# Interface substitutions in a minibinder against a TnsA domain protein

The target is the TnsA endonuclease N-terminal domain-containing protein from Pseudoalteromonas.

Target sequence: MVIIRRKLKHSRVKNLYKFASQKNKATCLVESSLEFDACFHFEYSREIKTFEAQPLVFGYEFNGKVCGYTPDFLITHHKKPQKLIEVKPFSKIANPEFRARFAQKQLVAKEQIGIELILVTDKQIRVYPTLDNLKLLHRYSGFRFLTELQLSIIQLLN

Starting binder sequence: SIREKLKKAVEKAYKKGKITKETYDKLIKLLDDSDEENIVDEFFEMLNKLGFTLSESNALIFGIIQ

Computed backbone of the complex, before any changes:
Amino acid sequence: MVIIRRKLKHSRVKNLYKFASQKNKATCLVESSLEFDACFHFEYSREIKTFEAQPLVFGYEFNGKVCGYTPDFLITHHKKPQKLIEVKPFSKIANPEFRARFAQKQLVAKEQIGIELILVTDKQIRVYPTLDNLKLLHRYSGFRFLTELQLSIIQLLN
Amino acid sequence: SIREKLKKAVEKAYKKGKITKETYDKLIKLLDDSDEENIVDEFFEMLNKLGFTLSESNALIFGIIQ
């Protein structure tokens, strides 16, 4: 019925990823493994206060048509302006249509939303051994018994 | 969810008298009927059909922020 129509997409998005964030005091739901890997960087960055997946939507214009857009993340820093993040594999950013659309998204983000939109790729996210160390740090944070020294050492390796 | 965020924005705009009941009903029906994949594009397309400029559409979403 109406509830069933509202729940037609009740099935989970395939490969939905769940990141348990202590920083956000919430679970962050993301749609790709690259976005999931990005969460480790956000969680353990000393500059980042909070991060939110799919934080907002806004419209932009491309070739005379109004299109909608959902950034992948909103980053709130302790001492810097907020940033909106688009996460994209490096292999896909050379596409001319992508670049043209992204330029329009950046323009609207700056002029209408007031928040800078930046691009982050696997070149910044999948850096080793840093990413492996962040994943290890996250495992220990879940145990809640890491000493202050152990936490300090892990944070320095980032 | 994006669906719930859009519904909240539409409800607030109506409560503040920024849209008519007819516009409210059309937008809520759209949000209830749309797939998660298409909902954002269909929402902005509907606003455009209803006569909203891009700036007005974005302001509707972010009117709470101001």
């Amino acid at each position: 019925m109406v509830i069933i129509r509202r729940k037609l997409k009740h099935s989970r998005v395939k490969n939905l990823y769940k990141f348990a964030s202590q920083k956000n005091k919430a679970t962050c739901l993301v749609e790709s493994s690259l976005e999931f890997d990005a969460c480790f960087h956000f969680e353990y960055s000393r500059e980042i206060k909070t991060f939110e997946a799919q934080p907002l939507v806004f419209g932009y214009e491309f070739n005379g048509k109004v299109c909608g857009y959902t950034p992948d993340f909103l980053i709130t820093h302790h001492k810097k302006p907020q940033k909106l993040i688009e996460v994209k594999p490096f292999s896909k950013i050379a596409n001319p249509e992508f670049r043209a659309r992204f330029a329009q998204k950046q323009l609207v983000a700056k002029e209408q939303i007031g928040i800078e939109l930046i691009l982050v790729t696997d070149k910044q996210i999948r850096v080793y051994p840093t990413l492996d160390n962040l994943k290890l740090l996250h495992r220990y944070s879940g145990f809640r018994f890491l000493t202050e020294l152990q936490l300090s050492i892990i944070q320095l390796l980032n | 969810s994006i669906r719930e965020k859009l519904k909240k924005a539409v409800e607030k705009a109506y409560k503040k008298g920024k849209i008519t009941k007819e516009t409210y009903d059309k937008l809520i029906k759209l949000l209830d009927d749309s797939d998660e994949e298409n909902i954002v594009d269909e929402f902005f397309e509907m606003l455009n059909k209803l006569g909203f400029t891009l700036s007005e559409s974005n302001a509707l979403i972010f009117g709470i922020i101001q």

All structures and effects on binding are computed rather than measured, and reflect how a structure prediction model judges the interface.

## Helices 3 and 4 along the target strands

Trial 1 combines L6→K and F44→M in the binder, and computed binding goes down sharply. Originally, F44 in helix 3 covers target F58, G59, V66 and G68, while L6 in helix 1 grazes target V57. The variant cannot be placed reliably. Glycines leave the backbone exposed, and a flat ring may cover it better than methionine, although the new charge could also contribute.

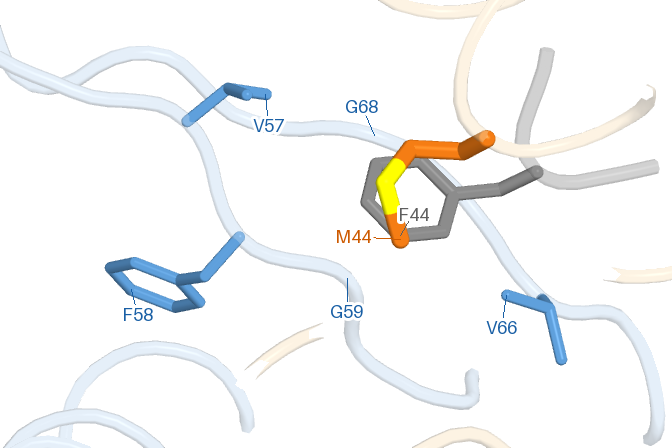
Binder F44→M near target V57, F58, G59, V66 and G68, with the old side chain gray, the new one orange and target residues blue. Only one of the repeated predictions is pictured each time, with dashes for its possible hydrogen bonds; the description keeps to bonds found in a majority of the models.

In trial 2, V40→Y with N58→F is predicted to impair binding severely. V40 in helix 3 rests against target V57 and G68. N58 in helix 4 lies against target F58 and hydrogen-bonds to target Q112 and the backbone of target G59. A phenylalanine side chain cannot make those bonds, and tyrosine may crowd position 40; either could explain why no dependable pose emerges.

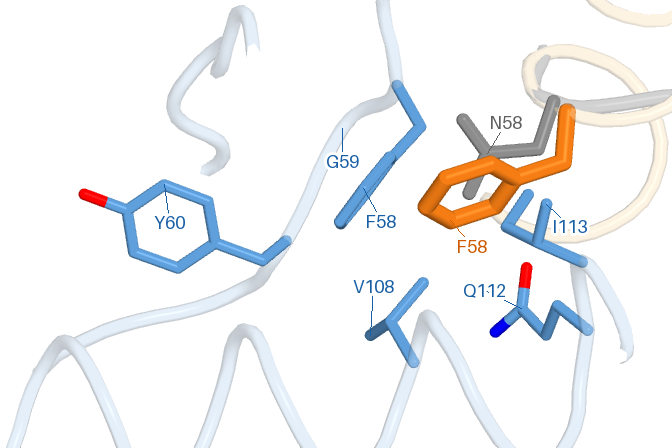
N58→F laid onto the starting pose, near target F58, G59 and Q112.

Trial 3, N48→S with F62→P, is computed to be favorable and becomes the running best. S48 in helix 3 settles against target V66, which asparagine only brushes, and F44 gains target V57. Proline in helix 4, however, gives up the ring's contacts with target L56, V57, F58 and I113. Binder I61 also loses its packing against target V57, and K5 its bond to the target P55 backbone. The contacts do not readily explain the gain.

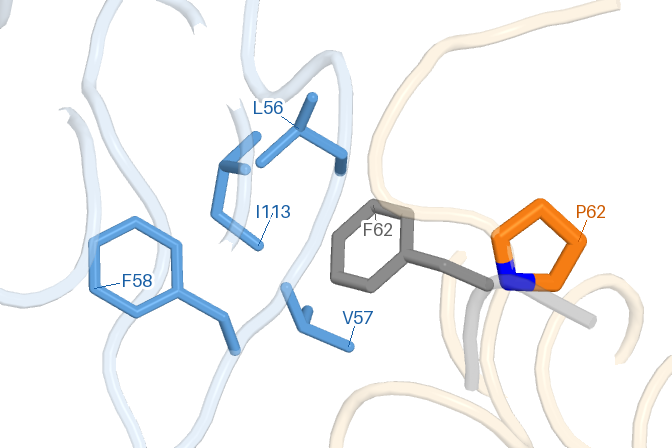
F62→P beside target L56, V57, F58 and I113.

Trial 4 introduces L54→M and S55→K in helix 4, and computed binding goes up, so both are carried forward. M54 keeps leucine's contacts with target G59 and Y60 and adds target V66, while N58 gains target I113. Position 55 only skims target Q112 either way. The longer, flexible methionine may bridge the two strands better, though its effect is not isolated.

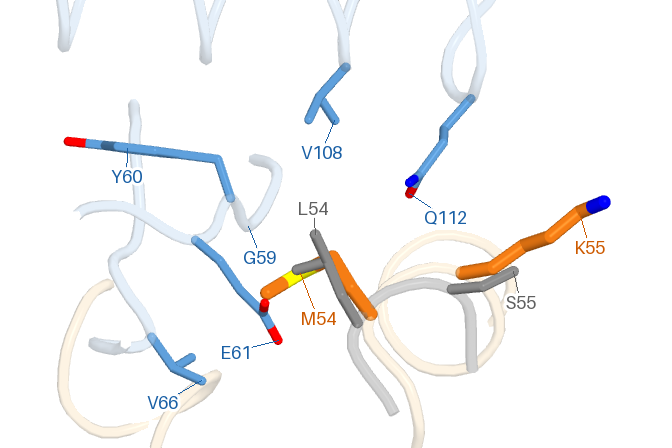
L54→M and S55→K near target G59, Y60, V66 and Q112.

## The binder's C-terminal end and neighboring helices

With E45→T, I64→F and Q66→R, trial 5 leaves computed binding about the same, and the running best stands. F64 in helix 4 adds target V57 to the existing contact with target L56, but F44 loses target G68. Position 45 remains marginal, and the terminal arginine drops a faint contact with target I115. These small changes may offset one another.

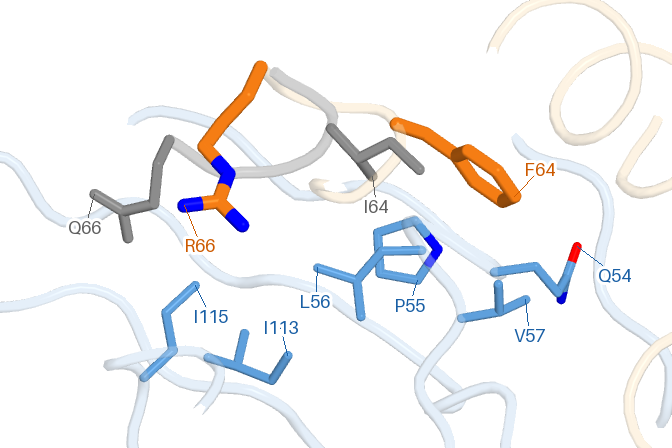
I64→F and Q66→R near target L56, V57 and I115.

Trial 6 makes L6→N, V40→I and I64→M, a set computed to be strongly unfavorable. I40 retains valine's contacts, but N6 loses a light touch on target V57, binder I2 loses that residue too, and M64 loosens against target L56. Thinner nonpolar cover over this hydrophobic patch is a plausible cause, and asparagine may also weaken helix 1.

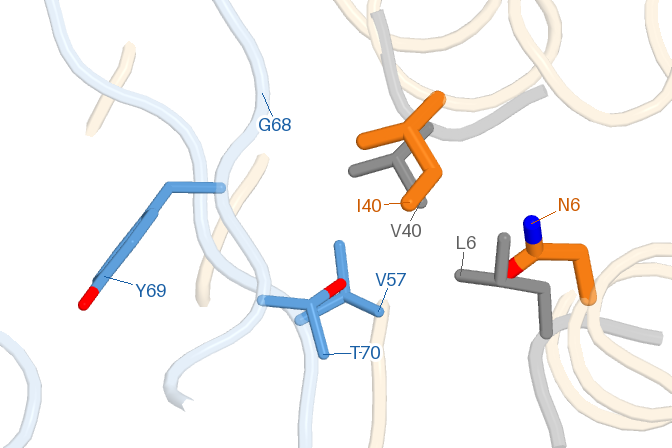
V40→I and L6→N near target V57, G68, Y69 and T70.

## The surface around target G59 and V66

In trial 7, F44→P, M54→L and I64→L are predicted to diminish binding greatly. P44 keeps only target G59, losing target V57, F58 and G68. L54 trades target V66 for target Q112, and L64 stays on target L56. Proline both removes the ring and may distort helix 3, making it the likeliest cause.

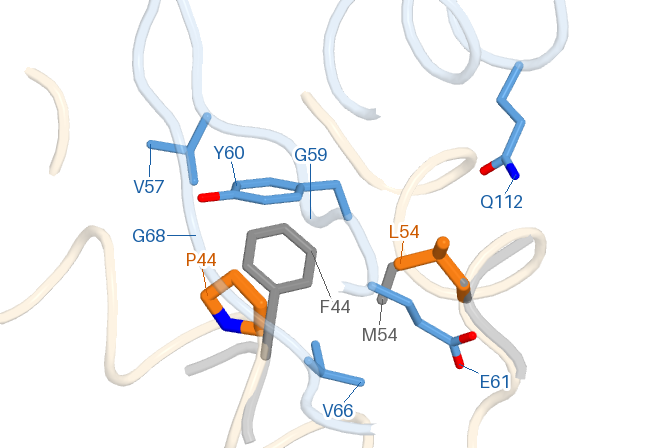
M54→L and F44→P near target V57, G59, Y60, V66, G68 and Q112.

Trial 8 pairs M54→L with P62→L, and computed binding goes down. L62 reaches target I113, but L54 loses target V66. The pose shifts, with F44 exchanging target V57 for target V66 and N58 leaving target I113. The result is consistent with a preference for methionine at 54, though the shift complicates that reading.

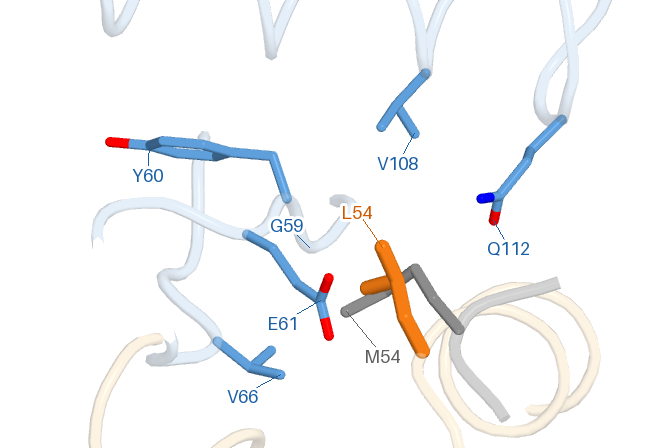
M54→L beside target G59, Y60 and V66.

F44→A and S48→V, in trial 9, are predicted to impair binding heavily. Alanine removes the ring spanning target V57, F58, G59 and G68, while valine, a poor helix former, replaces a serine that now only grazes target V66. No reliable pose results, so lost cover over the strands is an inferred cause.

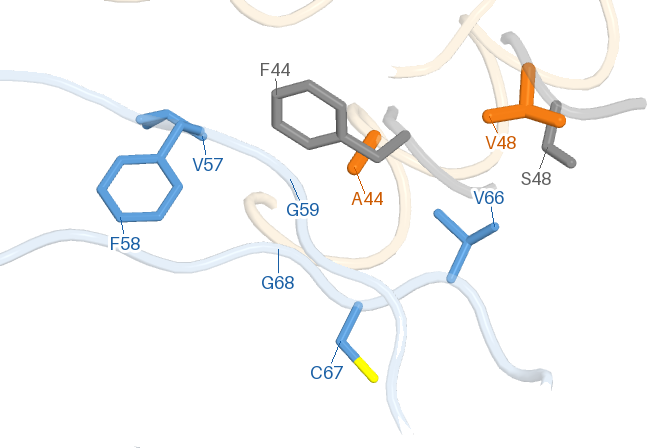
F44→A and S48→V near target V57, F58, G59, V66 and G68.

## The patches at target V57 and I113

Trial 10 brings together K5→I, V40→A and P62→L, which are predicted to boost binding and all enter the running best. Position 5 in helix 1 gives up a salt bridge with target E52 and a hydrogen bond to the target Q54 backbone, and packs against target V57 instead. The smaller A40 leaves target V57 but keeps target G68, L62 meets target I113, and the pose shifts. Burying this valine with isoleucine may be worth more than the polar contacts. Since P62→L also appears in unfavorable trial 8, it does not guarantee a gain.

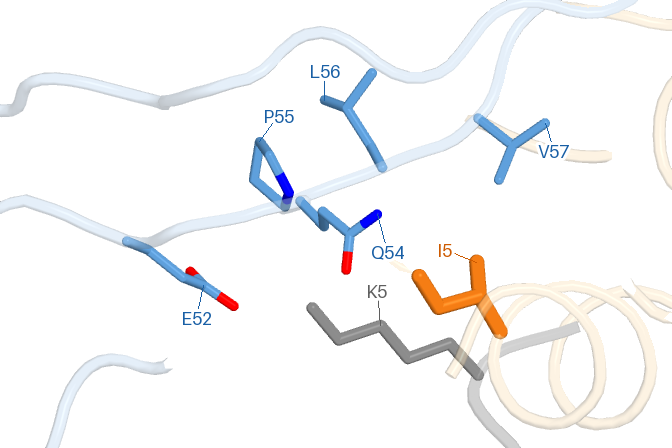
K5→I near target E52, Q54 and V57.

Trial 11 applies D35→E, F44→A and E45→M, and the result is computed to be unfavorable. Loop position 35 stays clear of the target, and position 45 still only brushes target V66. A44 scarcely reaches the strands that the ring covers, while I5 loses target V57 and N58 loses target I113. New packing by S48 on target V66 and I61 on target V57 apparently fails to compensate.

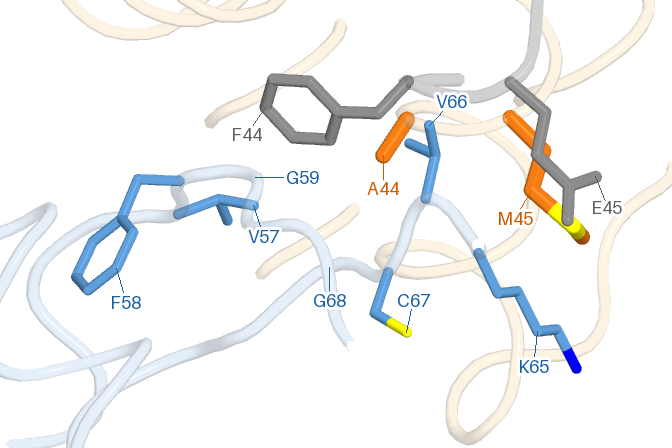
F44→A and E45→M near target V57, G59, V66 and G68.

With D35→F, F44→Y and L62→F in trial 12, computed binding goes down. Y44 gains a hydrogen bond to the target G59 backbone but loses target V57 and G68, and I5 also leaves target V57. F35 merely grazes target L8, and F62 keeps target I113. Accommodating the hydroxyl may pull the ring away from its broader packing.

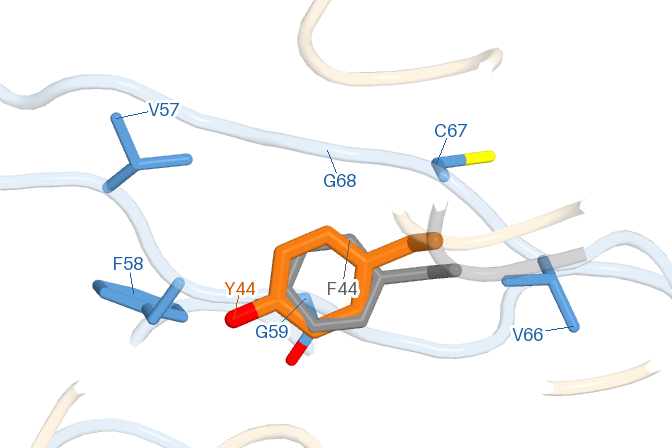
F44→Y beside target V57, F58, G59 and G68.

## The strand at target F58 and G59

Trial 13 combines A40→S, S48→T and N58→F, and is predicted to diminish binding sharply. The variant has no trustworthy pose. Serine adds polarity against target G68, and threonine adds branching near target V66. As in trial 2, phenylalanine at 58 removes the amide that bonds to target G59 and Q112, suggesting a shared cause.

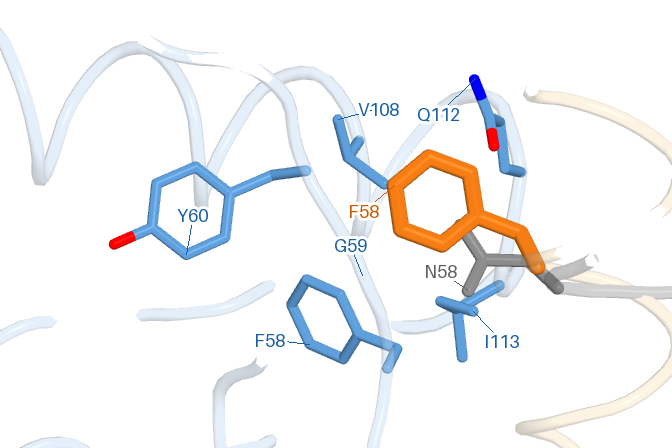
N58→F laid onto the running best's pose, near target F58, G59, Q112 and I113.

In trial 14, F44→V with N58→V is computed to be highly unfavorable. The original side chains both meet target F58 and G59, and the variant cannot be positioned with confidence. Valine offers neither a broad ring nor side-chain hydrogen bonds, so hydrophobic character alone appears insufficient here.

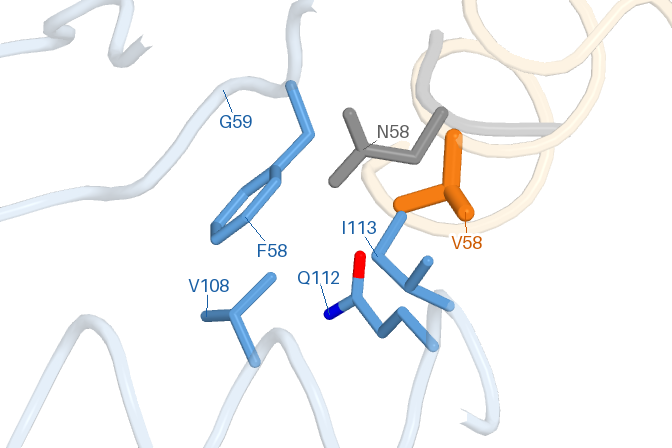
N58→V laid onto the running best's pose, near target F58, G59 and Q112.

Trial 15 makes F44→S and I61→P, and computed binding goes down steeply, with no convincing pose. Small, polar serine cannot reproduce the ring's cover of the target strands. I61 has only a glancing contact with target V57, so any harm from proline more likely comes through disruption of helix 4.

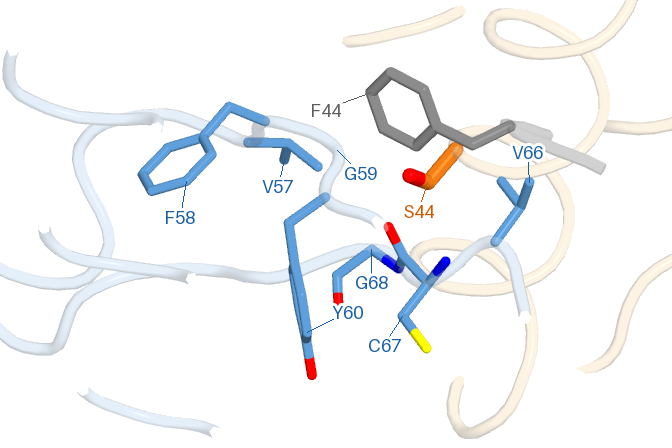
F44→S laid onto the running best's pose, near target V57, F58, G59 and G68.

## Helix 3 beside target G68

E37→V and D41→H, in trial 16, are predicted to impair binding. D41 hydrogen-bonds to the backbone of target G68, whereas histidine bonds to that of target V66. V37 adds only a faint contact with target K9. The short carboxylate may suit the spacing to this strand better than the bulkier ring.

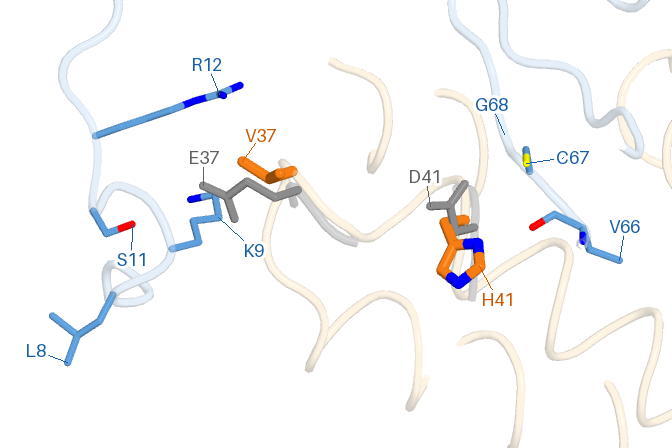
D41→H and E37→V near target K9, V66 and G68.

Trial 17 introduces I5→E, A40→L and E45→D, which together are computed to be unfavorable. E5 makes no lasting contact, and binder positions 5, 6 and 44 all lose target V57. L40 extends from target G68 to target V57 and Y69, I61 also gains target V57, and D45 remains peripheral. A charge probably suits this nonpolar patch poorly, and leucine may displace its neighbors.

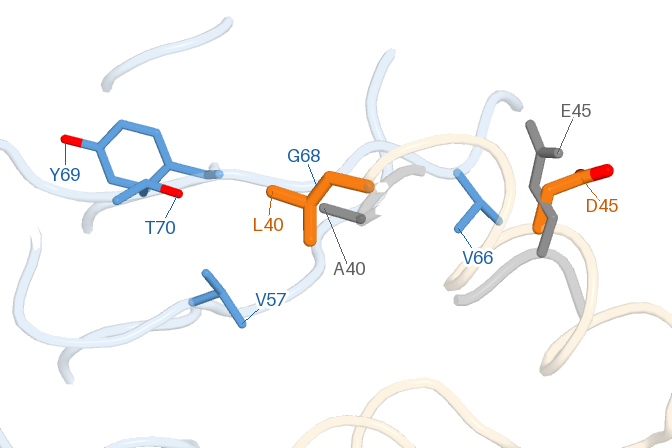
A40→L and E45→D near target V57, V66, G68 and Y69.

## The whole interface

The overall best design comes from trial 10. It carries K5→I, V40→A, N48→S, L54→M, S55→K and F62→L relative to the start. Its predicted binding is far better, and its interface is modelled with confidence.

Final binder sequence: SIREILKKAVEKAYKKGKITKETYDKLIKLLDDSDEENIADEFFEMLSKLGFTMKESNALILGIIQ

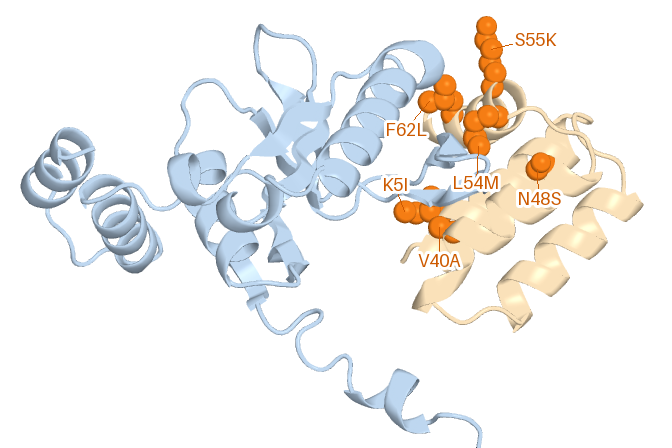
The final complex, with the target pale blue, the binder pale orange and side chains that differ from the start as orange spheres.

The predictions favor a binder that covers the target's strands with nonpolar side chains and hydrogen-bonds to their backbone. Binder F44 supplies a flat ring over target V57, F58, G59 and G68, and N58 supplies an amide for target G59 and Q112. Every variant that replaces either has lower computed binding, although each also carries other substitutions. D41 adds a short polar link to the target G68 backbone.

Around this core, the predictions favor aliphatic I2, I5 and L6 against target V57, a small alanine at 40 against target G68, methionine at 54 reaching target G59, Y60 and V66, and leucine at 62 against target I113. Support is weaker at 62, where proline is also tolerated, and the separate roles of S48 and K55 are unresolved.

The changes to avoid, on these predictions, are replacing phenylalanine at 44, even with tyrosine, and putting hydrophobic residues at 58. More tentatively, they include polar or charged residues at 5 and 6, bulky residues at 40, histidine at 41 and proline at 61.